How can an antibody hold a surface that is greasy at its centre and acidic around it? That is the chemical problem posed here by the target, the carrier domain-containing protein from an Anaerolineae bacterium. No antibody described below has been made or tested: the structures and the binding effects alike are computed predictions.

Target sequence: MTEEAIYGRLRTFICQELLHRPNYPLEPETSLIAGGLIDSFSLVQIGFFVEDEFQVRIPDKDFNVENLDTLQAISHYVVKALHR
Starting antibody, heavy and light chains: VH: QVQLQQSDAELVKPGASVKISCKASGYDFTYAYMHWVKQKPEQGLEWIGYIFLYSGKSKYNEKFKGKATLTADKSSSTAYMQLNSLTSEDSAVYFCKMLSLDYWGQGTTLTVSS VL: DIVMTQSQKFMSTSLGNRVSVTCKASQNIKDFLAWFQQKPGQSPKTLIYSASKRASGVPDRFTGSGSGTDFTLTINNVQSEDLAEYFCQQLLNRQLTFGGGTKLEIK

The predicted pose of the binder on its target:
Amino acid sequence: MTEEAIYGRLRTFICQELLHRPNYPLEPETSLIAGGLIDSFSLVQIGFFVEDEFQVRIPDKDFNVENLDTLQAISHYVVKALHR
Amino acid sequence: QVQLQQSDAELVKPGASVKISCKASGYDFTYAYMHWVKQKPEQGLEWIGYIFLYSGKSKYNEKFKGKATLTADKSSSTAYMQLNSLTSEDSAVYFCKMLSLDYWGQGTTLTVSS
Amino acid sequence: DIVMTQSQKFMSTSLGNRVSVTCKASQNIKDFLAWFQQKPGQSPKTLIYSASKRASGVPDRFTGSGSGTDFTLTINNVQSEDLAEYFCQQLLNRQLTFGGGTKLEIK
């Protein structure tokens, strides 16, 4: 699965479910949690989604705002996990 | 605006099954994760699991595997929890919850009594 | 498994006082800690998320502090409507594990 496909699915989920704005112009480097767009509970929902859709569990040590605060960072993480 | 309305309290006998509903309204819940939580009287809360309304996929706390079955009807934005082989230990208030701030159902009291 | 412990089950105080409710995690949960208020006969309500951030509409007399394993909810200038049970919750491992709760009584 390409990074573009993973990015697209994550973007759709975040905008639809977490922002409740399907057409929100979410940029790859927009700060999600630190920028106040979503809360840390929502990061947990992203974790469930990544596990369900891509069969990737983010380890507890990597599950933090510093690593997962942007759509680009989450997508990159998933791509790397799928290729290892 | 978002409301989670749960089905009414239940009084049932040991060994029976029960199905508790949680209807979401006030928003589009296509990609919603609905969580279920158990609270016994005068005790803390226990997470049961969740269901992803879009796919119907669910994940359970290991303690509740075999006890609880989570299903959903995404066309009506309603999640269901079936509890099987009921015993007095299943007597509790059960909440549905969206994993967002302050979106809890009102709770459904289940009493299992001979 | 992550265990959340609230060592005090009951606390009693007077109007206007400051109280502190404590919560200890069995392992480092960073700041993935929330505090909830549950009034008798009601559903829980989020007070604090990310260990220290107040949820929308929560008075500033409620503050959360701590990280890692030791967390505190402080209620300043206790009001009569603060009669409730308070409990913590961790979500780091994406299992929603709750503390046992602390009931606050106003004498």
């Amino acid at each position: 699965m390409t990074e573009e496909a993973i990015y697209g699915r994550l973007r759709t989920f975040i905008c639809q479910e977490l922002l409740h704005r399907p057409n929100y112009p979410l940029e790859p480097e927009t700060s999600l949690i630190a920028g106040g767009l979503i809360d840390s509970f929502s990061l947990v929902q992203i974790g469930f989604f990544v596990e369900d859709e891509f069969q990737v569990r983010i380890p507890d040590k990597d599950f933090n705002v510093e690593n997962l605060d942007t759509l680009q960072a989450i997508s990159h993480y998933v791509v790397k996990a799928l290729h290892r | 605006q978002v409301q989670l309305q749960q089905s009414d309290a239940e009084l049932v006998k040991p060994g029976a099954s029960v199905k508790i509903s949680c209807k979401a309204s006030g928003y589009d819940f296509t990609y919603a994760y609905m969580h279920w939580v158990k609270q016994k009287p005068e005790q803390g809360l226990e997470w049961i699991g969740y269901i992803f309304l879009y796919s119907g996929k669910s994940k359970y706390n290991e303690k509740f595997k075999g006890k609880a079955t989570l299903t959903a009807d995404k066309s009506s934005s309603t999640a269901y929890m079936q509890l099987n082989s009921l015993t007095s230990e299943d007597s509790a208030v059960y909440f549905c919850k969206m994993l967002s701030l302050d979106y809890w159902g009102q709770g459904t009291t289940l009493t299992v009594s001979s | 498994d992550i265990v959340m412990t609230q060592s005090q089950k009951f606390m009693s105080t007077s109007l206007g006082n400051r109280v502190s409710v404590t919560c200890k995690a069995s392992q480092n949960i960073k700041d993935f800690l929330a505090w909830f208020q549950q009034k008798p006969g009601q559903s829980p309500k989020t007070l604090i998320y990310s260990a220290s951030k107040r949820a929308s509409g929560v008075p500033d007399r409620f503050t959360g502090s701590g990280s890692g394993t030791d967390f505190t909810l402080t209620i300043n200038n206790v009001q009569s409507e603060d009669l409730a049970e308070y409990f913590c919750q961790q979500l780091l491992n994406r299992q929603l594990t709750f503390g046992g709760g602390t009931k606050l009584e106003i004498k």

Residues are numbered sequentially along each chain. The target site presents four phenylalanines, Phe13, Phe41, Phe48 and Phe49, with the acids Glu17, Asp39, Glu51, Asp52, Glu53 and Asp60 close by. In the starting model, heavy Tyr33 and Tyr50 meet Phe48 and Asp52, while light Leu91 lies against Phe41 and Val44. The starting design is the first "best design so far".

What happens when a mutant takes two edits, heavy threonine 30 to asparagine and light alanine 34 to phenylalanine, both in the first CDR of their chains? Predicted binding is weaker, so neither is kept. Light Ala34 lies against target Phe41, and Phe34 does the same, gaining no new partner. Heavy residue 30 only grazes the target, at Gln16 before and Glu17 after. Heavy Asp28 loses its hydrogen bond to Gln16. The larger ring may crowd a place where alanine already fits, though the pairing leaves this open.

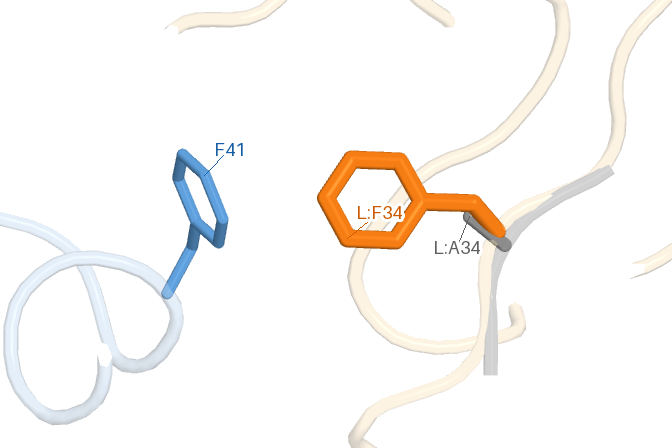
Light alanine 34 to phenylalanine, old side chain gray and new one orange, with target Phe41 in blue and the old binder laid onto the new pose. Here and below, any dashes link polar atoms that lie close in one sampled model; a bond that most other predictions lack is treated as absent in the text.

Now take the starting design again, with heavy leucine 101 to isoleucine, light asparagine 93 to glutamine and light arginine 94 to threonine, all in third CDRs. Does the interface survive? The modelled interface deteriorates badly, and the edits are dropped. Light Arg94 had formed a salt bridge with target Asp60, hydrogen-bonded to the backbone of Ile58 and touched Val44, Phe48 and Phe63. The mutant's pose is too uncertain to show what replaces this. Threonine, short and uncharged, probably cannot stand in for arginine, but three edits share the result.

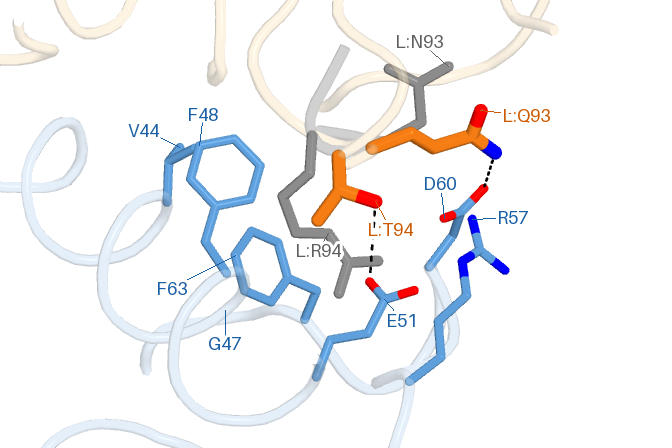
Light arginine 94 to threonine and asparagine 93 to glutamine, near target Val44, Phe48, Asp60 and Phe63.

What if heavy tyrosine 50, in CDR2, changes to arginine, and heavy leucine 99, in CDR3, to proline? The predicted effect is close to nil, and the best design so far stands. Tyr50 touches target Phe48 and hydrogen-bonds to Asp52; Arg50 keeps Phe48 and forms salt bridges with Glu51 and Asp52. Pro99 holds on to Gln45 but loses Phe41 and Val44. Charge gained at one position may offset greasy contact lost at the other.

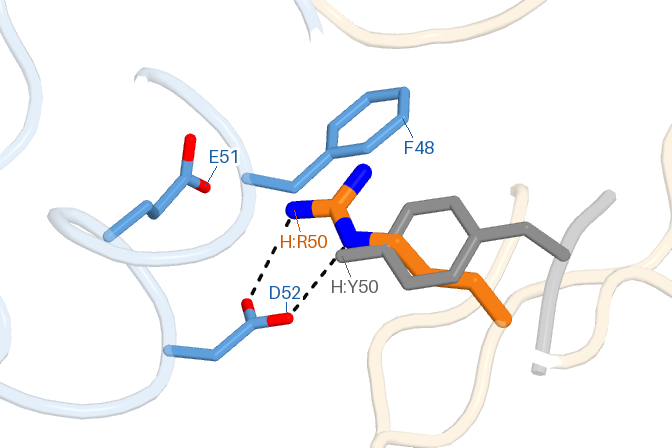
Heavy tyrosine 50 to arginine, with target Phe48, Glu51 and Asp52.

Would a smaller residue do at the same heavy position? This mutant has heavy tyrosine 50 to serine, with light phenylalanine 32 to methionine in CDR1. Predicted binding is weaker, and both edits are set aside. Before the change, heavy Tyr50 reaches target Phe48 and Asp52, and light Phe32 rests on Leu43 and Phe63. No dependable new pose exists to compare. Serine, small and polar, is likely a poor partner for Phe48, but the methionine may matter too.

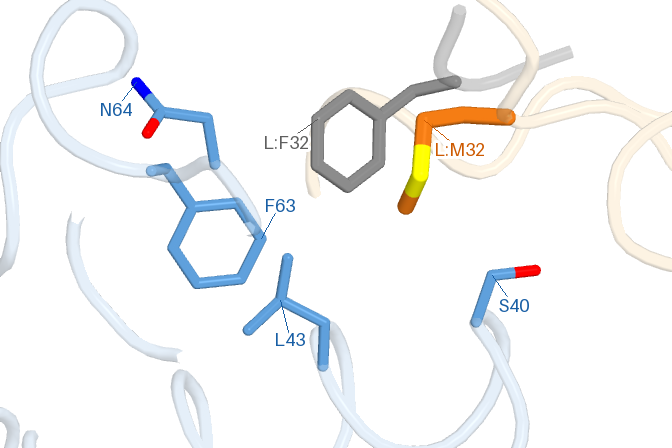
Light phenylalanine 32 to methionine, with target Ser40, Leu43, Phe63 and Asn64.

How does the target respond to three basic side chains: heavy tyrosine 54 to lysine in CDR2, light tyrosine 49 to arginine in the framework, and light lysine 53 to arginine in CDR2? The modelled interface improves, and all three edits are carried forward. Heavy Tyr54 had no lasting contact; Lys54 forms a salt bridge with target Glu53. Light Tyr49 had touched Asp39, whereas Arg49 forms a salt bridge with it, touches Phe41 and hydrogen-bonds to Ser42. Light Arg53 also reaches Asp39, which Lys53 did not. Positive charge plausibly suits these acids, though the edits' separate shares are unknown.

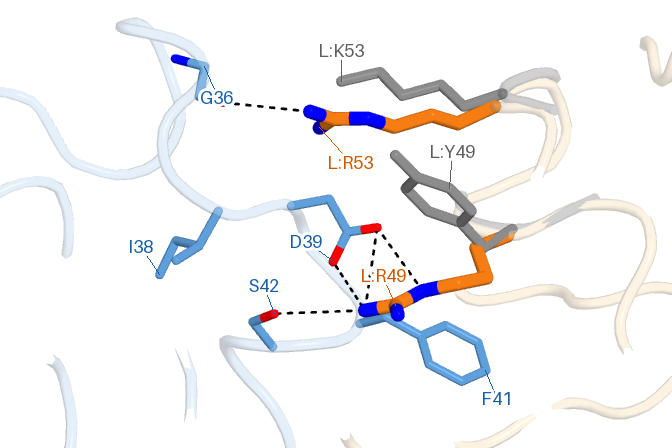
Light tyrosine 49 to arginine and lysine 53 to arginine, with target Asp39, Phe41 and Ser42, the old binder laid onto the new pose.

Next, the best design so far receives heavy aspartate 28 to tyrosine in CDR1 and light asparagine 93 to serine in CDR3. Stronger or weaker? Weaker, by prediction, so neither edit stays. Heavy Asp28 had hydrogen-bonded to target Gln16; Tyr28 finds no stable partner. Light residue 93 makes only marginal contact either way. Heavy Ser100 loses its hydrogen bonds to Glu17 and, through its backbone, to Gln45. These polar losses may outweigh a new salt bridge between light Arg94 and Glu51.

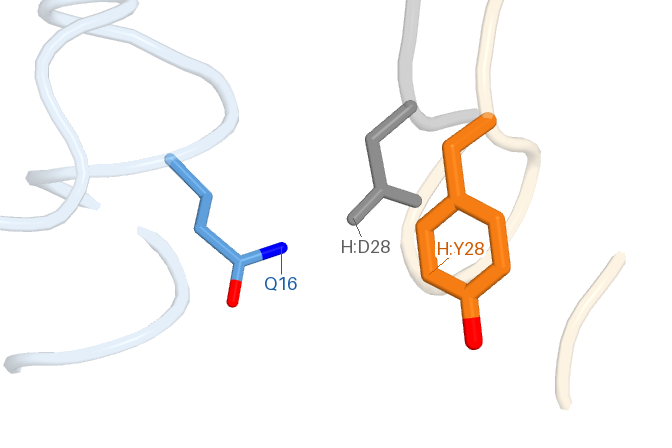
Heavy aspartate 28 to tyrosine, with target Gln16.

Can small changes in the heavy chain matter? Consider methionine 34 to isoleucine in CDR1 and serine 100 to asparagine in CDR3. Predicted binding is stronger, and the best design so far now includes both. Ser100 had hydrogen-bonded to target Glu17 and, through its backbone, to Gln45. Asn100 instead hydrogen-bonds to Ser42 and to the backbone of Leu18, which it also touches. Asparagine's longer polar side chain may suit this spot better. Residue 34 has no lasting target contact before or after, so the contacts do not reveal its share.

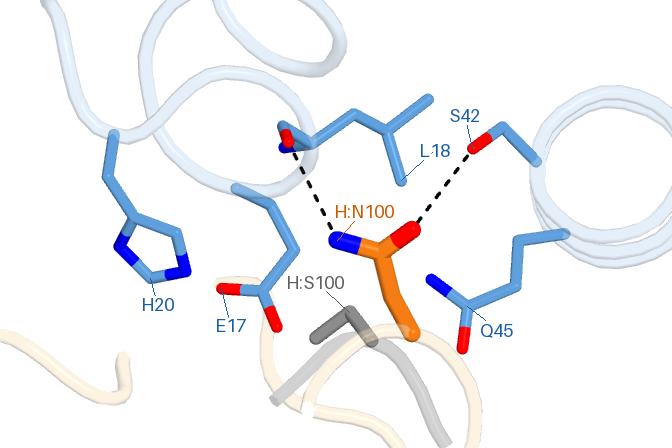
Heavy serine 100 to asparagine, with target Glu17, Leu18, Ser42 and Gln45.

What does one extra hydroxyl do? The mutant has heavy phenylalanine 52 to tyrosine in CDR2, along with light asparagine 93 to serine. The modelled interface is essentially unchanged, and neither edit is adopted. Tyr52 touches target Phe49 and Asp52, just as Phe52 did. Ser93 swaps a faint touch on Arg57 for one on Asp60. The hydroxyl seems to find no partner here, which fits the flat result, although a few contacts shift elsewhere.

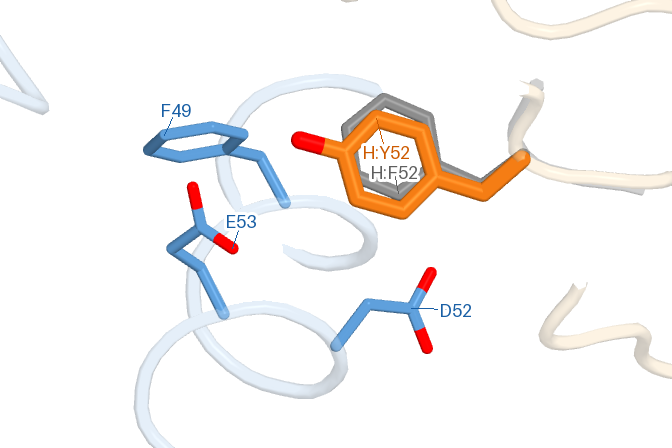
Heavy phenylalanine 52 to tyrosine, with target Phe49, Asp52 and Glu53.

Are the hydroxyls of two central tyrosines needed? This mutant has heavy tyrosine 33 to methionine, heavy tyrosine 50 to valine, and light arginine 53 to histidine. Perhaps surprisingly, predicted binding is about level, and the best design so far is retained. Tyr33 had hydrogen bonds to target Asp52 and to the backbone of Phe48 and Phe49. Met33 has none, yet it touches Phe13, Phe48 and Phe49. Val50 keeps Phe48 but loses Asp52, and light His53 meets Asp39 only faintly. Preserved greasy contact may compensate for the missing polar bonds.

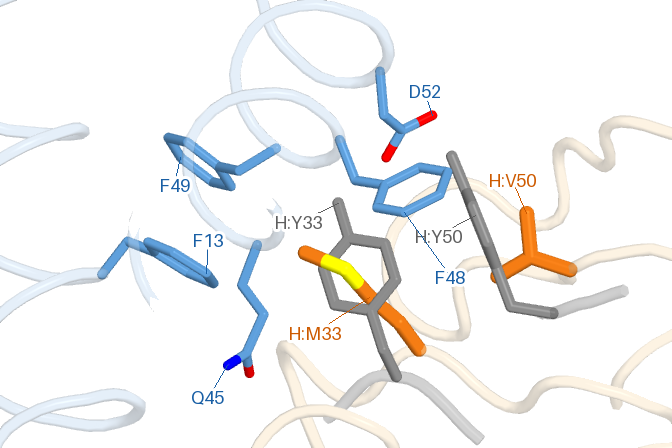
Heavy tyrosine 33 to methionine and tyrosine 50 to valine, with target Phe13, Phe48, Phe49 and Asp52.

Consider heavy tyrosine 27 to tryptophan in CDR1, heavy leucine 99 to valine in CDR3, and light arginine 53 to threonine in CDR2. Which way does binding move? The predicted effect is strongly negative, and all three edits are rejected. Heavy Tyr27 had touched target His20 and hydrogen-bonded to Glu17; Trp27 keeps only His20. Val99 retains Gln45 but loses Phe41. Light Thr53 has no lasting contact, where Arg53 had met Asp39. Threonine brings no charge to that acid, one likely cost among several that cannot be separated.

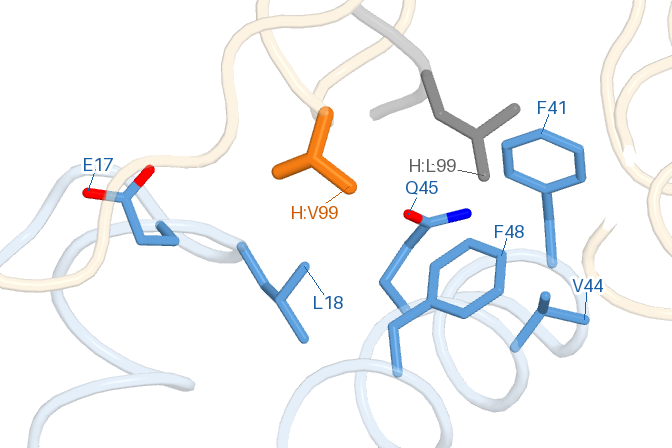
Heavy leucine 99 to valine, with target Phe41, Val44, Gln45 and Phe48.

Does tyrosine at heavy position 28 fare differently in other company? Here heavy aspartate 28 to tyrosine joins heavy tyrosine 31 to leucine, also in CDR1, and heavy leucine 101 to valine in CDR3. Predicted binding is stronger, and all three edits are carried forward. Tyr28 now touches target Gln16 and Pro22. Leu31 keeps Thr12 and Phe13 while giving up Gln16, Glu17 and Phe49, and Val101 stays on His20. Heavy Thr30 gains a hydrogen bond to Gln16. Leucine's smaller bulk may let its neighbours settle, but no single edit can claim the gain.

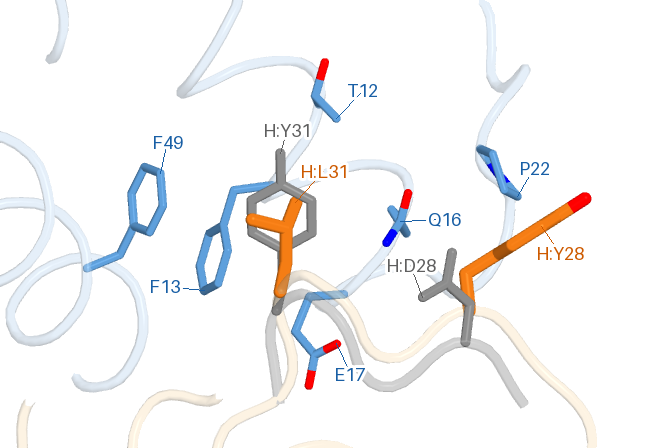
Heavy tyrosine 31 to leucine and aspartate 28 to tyrosine, with target Thr12, Phe13, Gln16, Glu17 and Pro22.

If arginine suits some light-chain positions, does it suit others? Try light serine 50 to arginine in CDR2 and light leucine 91 to arginine in CDR3, with heavy tyrosine 50 to phenylalanine. The modelled interface deteriorates sharply, and the best design so far is unchanged. Light Leu91 had rested on target Phe41 and Val44, light Ser50 had hydrogen-bonded to Ser40, and heavy Tyr50 had bonded to Asp52. The new pose is too unsure to read. A charged side chain is probably a poor replacement for leucine against greasy neighbours, though the blame may be shared.

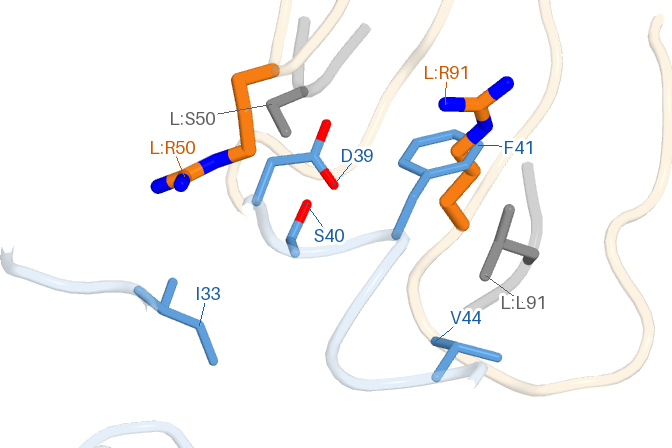
Light leucine 91 to arginine and serine 50 to arginine, with target Asp39, Ser40, Phe41 and Val44, the variant laid onto the earlier design's pose.

What if heavy leucine 31 goes back to tyrosine while heavy phenylalanine 52 becomes tyrosine? Predicted binding is weaker, and neither edit is kept. Locally, contacts increase: Tyr31 keeps target Thr12 and Phe13, adds Phe49 and Glu17, and Tyr52 hydrogen-bonds to Glu53. Heavy Tyr27, however, loses its hydrogen bond to the backbone of Gln16 and its touch on His20. Those losses may cost more than the new contacts return.

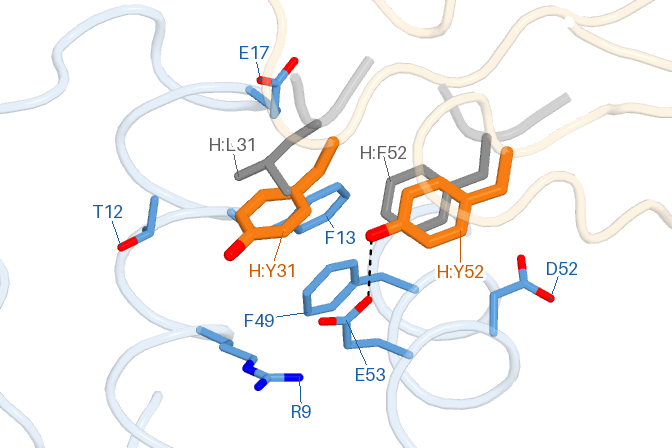
Heavy leucine 31 to tyrosine and phenylalanine 52 to tyrosine, with target Thr12, Phe13, Glu17, Phe49 and Glu53.

Now heavy phenylalanine 52 to tyrosine returns with light asparagine 93 to serine, this time with heavy Tyr28, Leu31 and Val101 in place. Is the pair still neutral? No: the predicted effect is negative, and both edits are left out. Tyr52 keeps target Phe49 and Asp52 and hydrogen-bonds to Glu53, but heavy Lys54 no longer touches Glu53, and Leu31 loses Thr12. Tyrosine may compete with lysine for the same acid. Ser93 adds only faint contact.

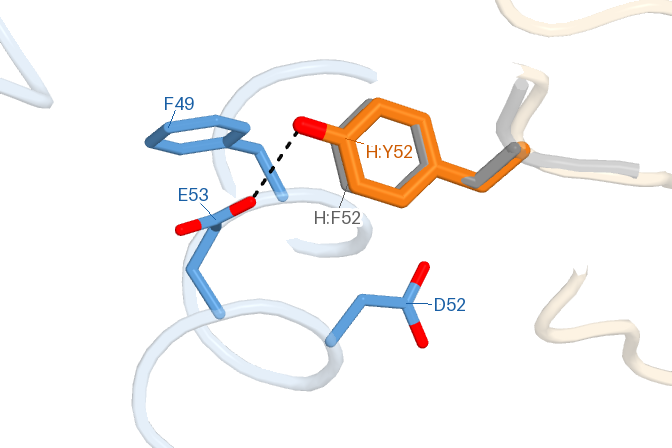
Heavy phenylalanine 52 to tyrosine, with target Phe49, Asp52 and Glu53.

How much change does the light chain tolerate? This mutant has lysine 30 to glutamate and phenylalanine 32 to leucine in CDR1, plus serine 50 to glutamine in CDR2. Predicted binding is far weaker, and nothing is carried forward. Lys30 had only brushed target Phe63, and Glu30 has no lasting contact. Leu32 keeps Ser40 but loses Val44. Gln50 touches Ser40 without the hydrogen bond Ser50 made. A negative charge facing an acidic target is a plausible liability, but the edits are not separated.

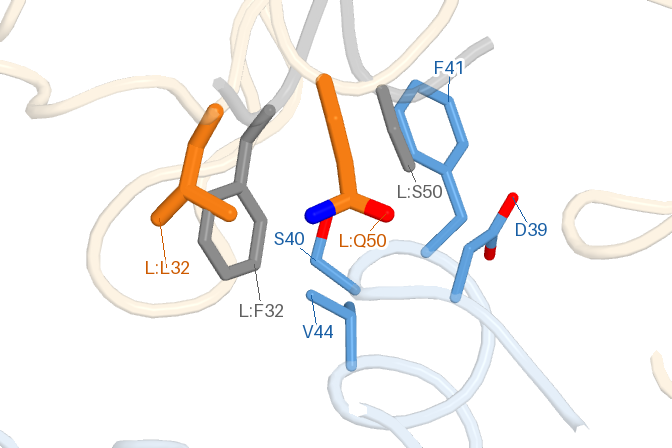
Light phenylalanine 32 to leucine and serine 50 to glutamine, with target Ser40, Phe41 and Val44.

Finally, what if heavy leucine 31 to tyrosine is paired with light asparagine 93 to serine? The modelled interface becomes much worse, and both edits are refused. Tyr31 again keeps target Thr12 and Phe13 and adds Phe49, while light residue 93 has no lasting contact in either version. Yet heavy Tyr33 and Tyr50 both lose Phe48, and Thr30 loses its hydrogen bond to Gln16. The bulkier Tyr31 may disturb its neighbours.

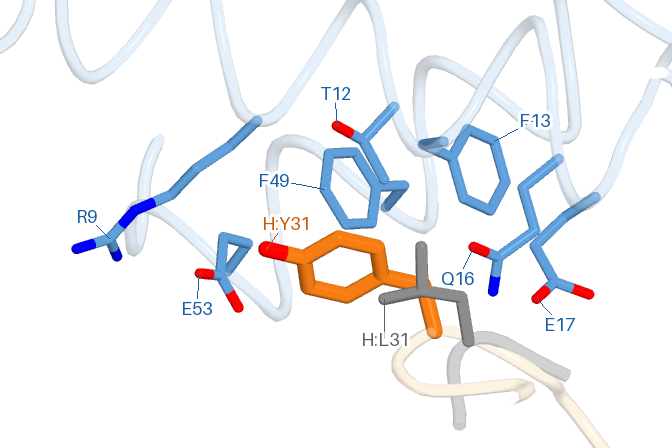
Heavy leucine 31 to tyrosine, with target Thr12, Phe13, Gln16, Glu17 and Phe49.

Which design, then, is the overall best? It is the mutant that gained heavy Tyr28, Leu31 and Val101 on top of heavy Lys54, Ile34 and Asn100 and light Arg49 and Arg53. Its predicted binding is far stronger than the starting design's.

Final antibody, heavy and light chains: VH: QVQLQQSDAELVKPGASVKISCKASGYYFTLAYIHWVKQKPEQGLEWIGYIFLKSGKSKYNEKFKGKATLTADKSSSTAYMQLNSLTSEDSAVYFCKMLNVDYWGQGTTLTVSS VL: DIVMTQSQKFMSTSLGNRVSVTCKASQNIKDFLAWFQQKPGQSPKTLIRSASRRASGVPDRFTGSGSGTDFTLTINNVQSEDLAEYFCQQLLNRQLTFGGGTKLEIK

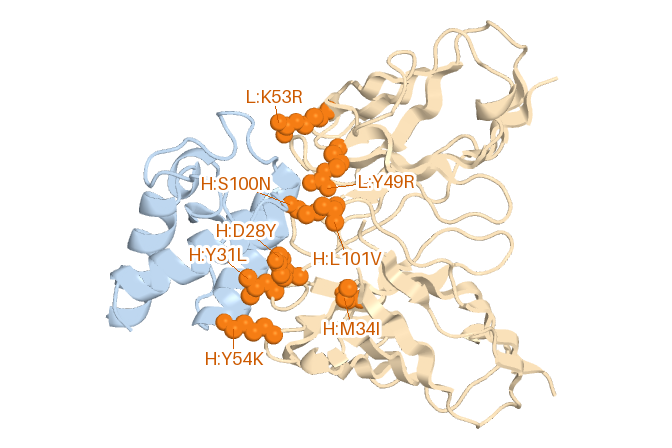
The whole final complex, target pale blue and binder pale orange, with side chains that differ from the start as orange spheres.

What does this target want from a binder? The predictions favor greasy contact at the centre and positive charge toward the acids. In the heavy chain, Tyr33 and Tyr50 serve Phe48 and Asp52, although the mutants with Met33 and Val50 together, or with Arg50, score level, so tyrosine is not strictly required. Phe52 suits Phe49, and tyrosine there never helps. Leu31 suits Thr12 and Phe13; both returns to tyrosine come out weaker, each with a partner edit. Tyr28 works alongside Leu31 and Val101 but not in its earlier setting.

Basic side chains at heavy 54 and light 49, 53 and 94 match Glu53, Asp39 and Asp60. Small polar groups, light Ser50 and heavy Asn100, suit Ser40 and Ser42, while light Phe32, Ala34 and Leu91 cover Phe41 and Val44. What the predictions advise against, with doubt because edits came together, is losing light Arg94, placing arginine at light 50 or 91, putting glutamate at light 30, or replacing light Asn93, a change that never accompanies a gain.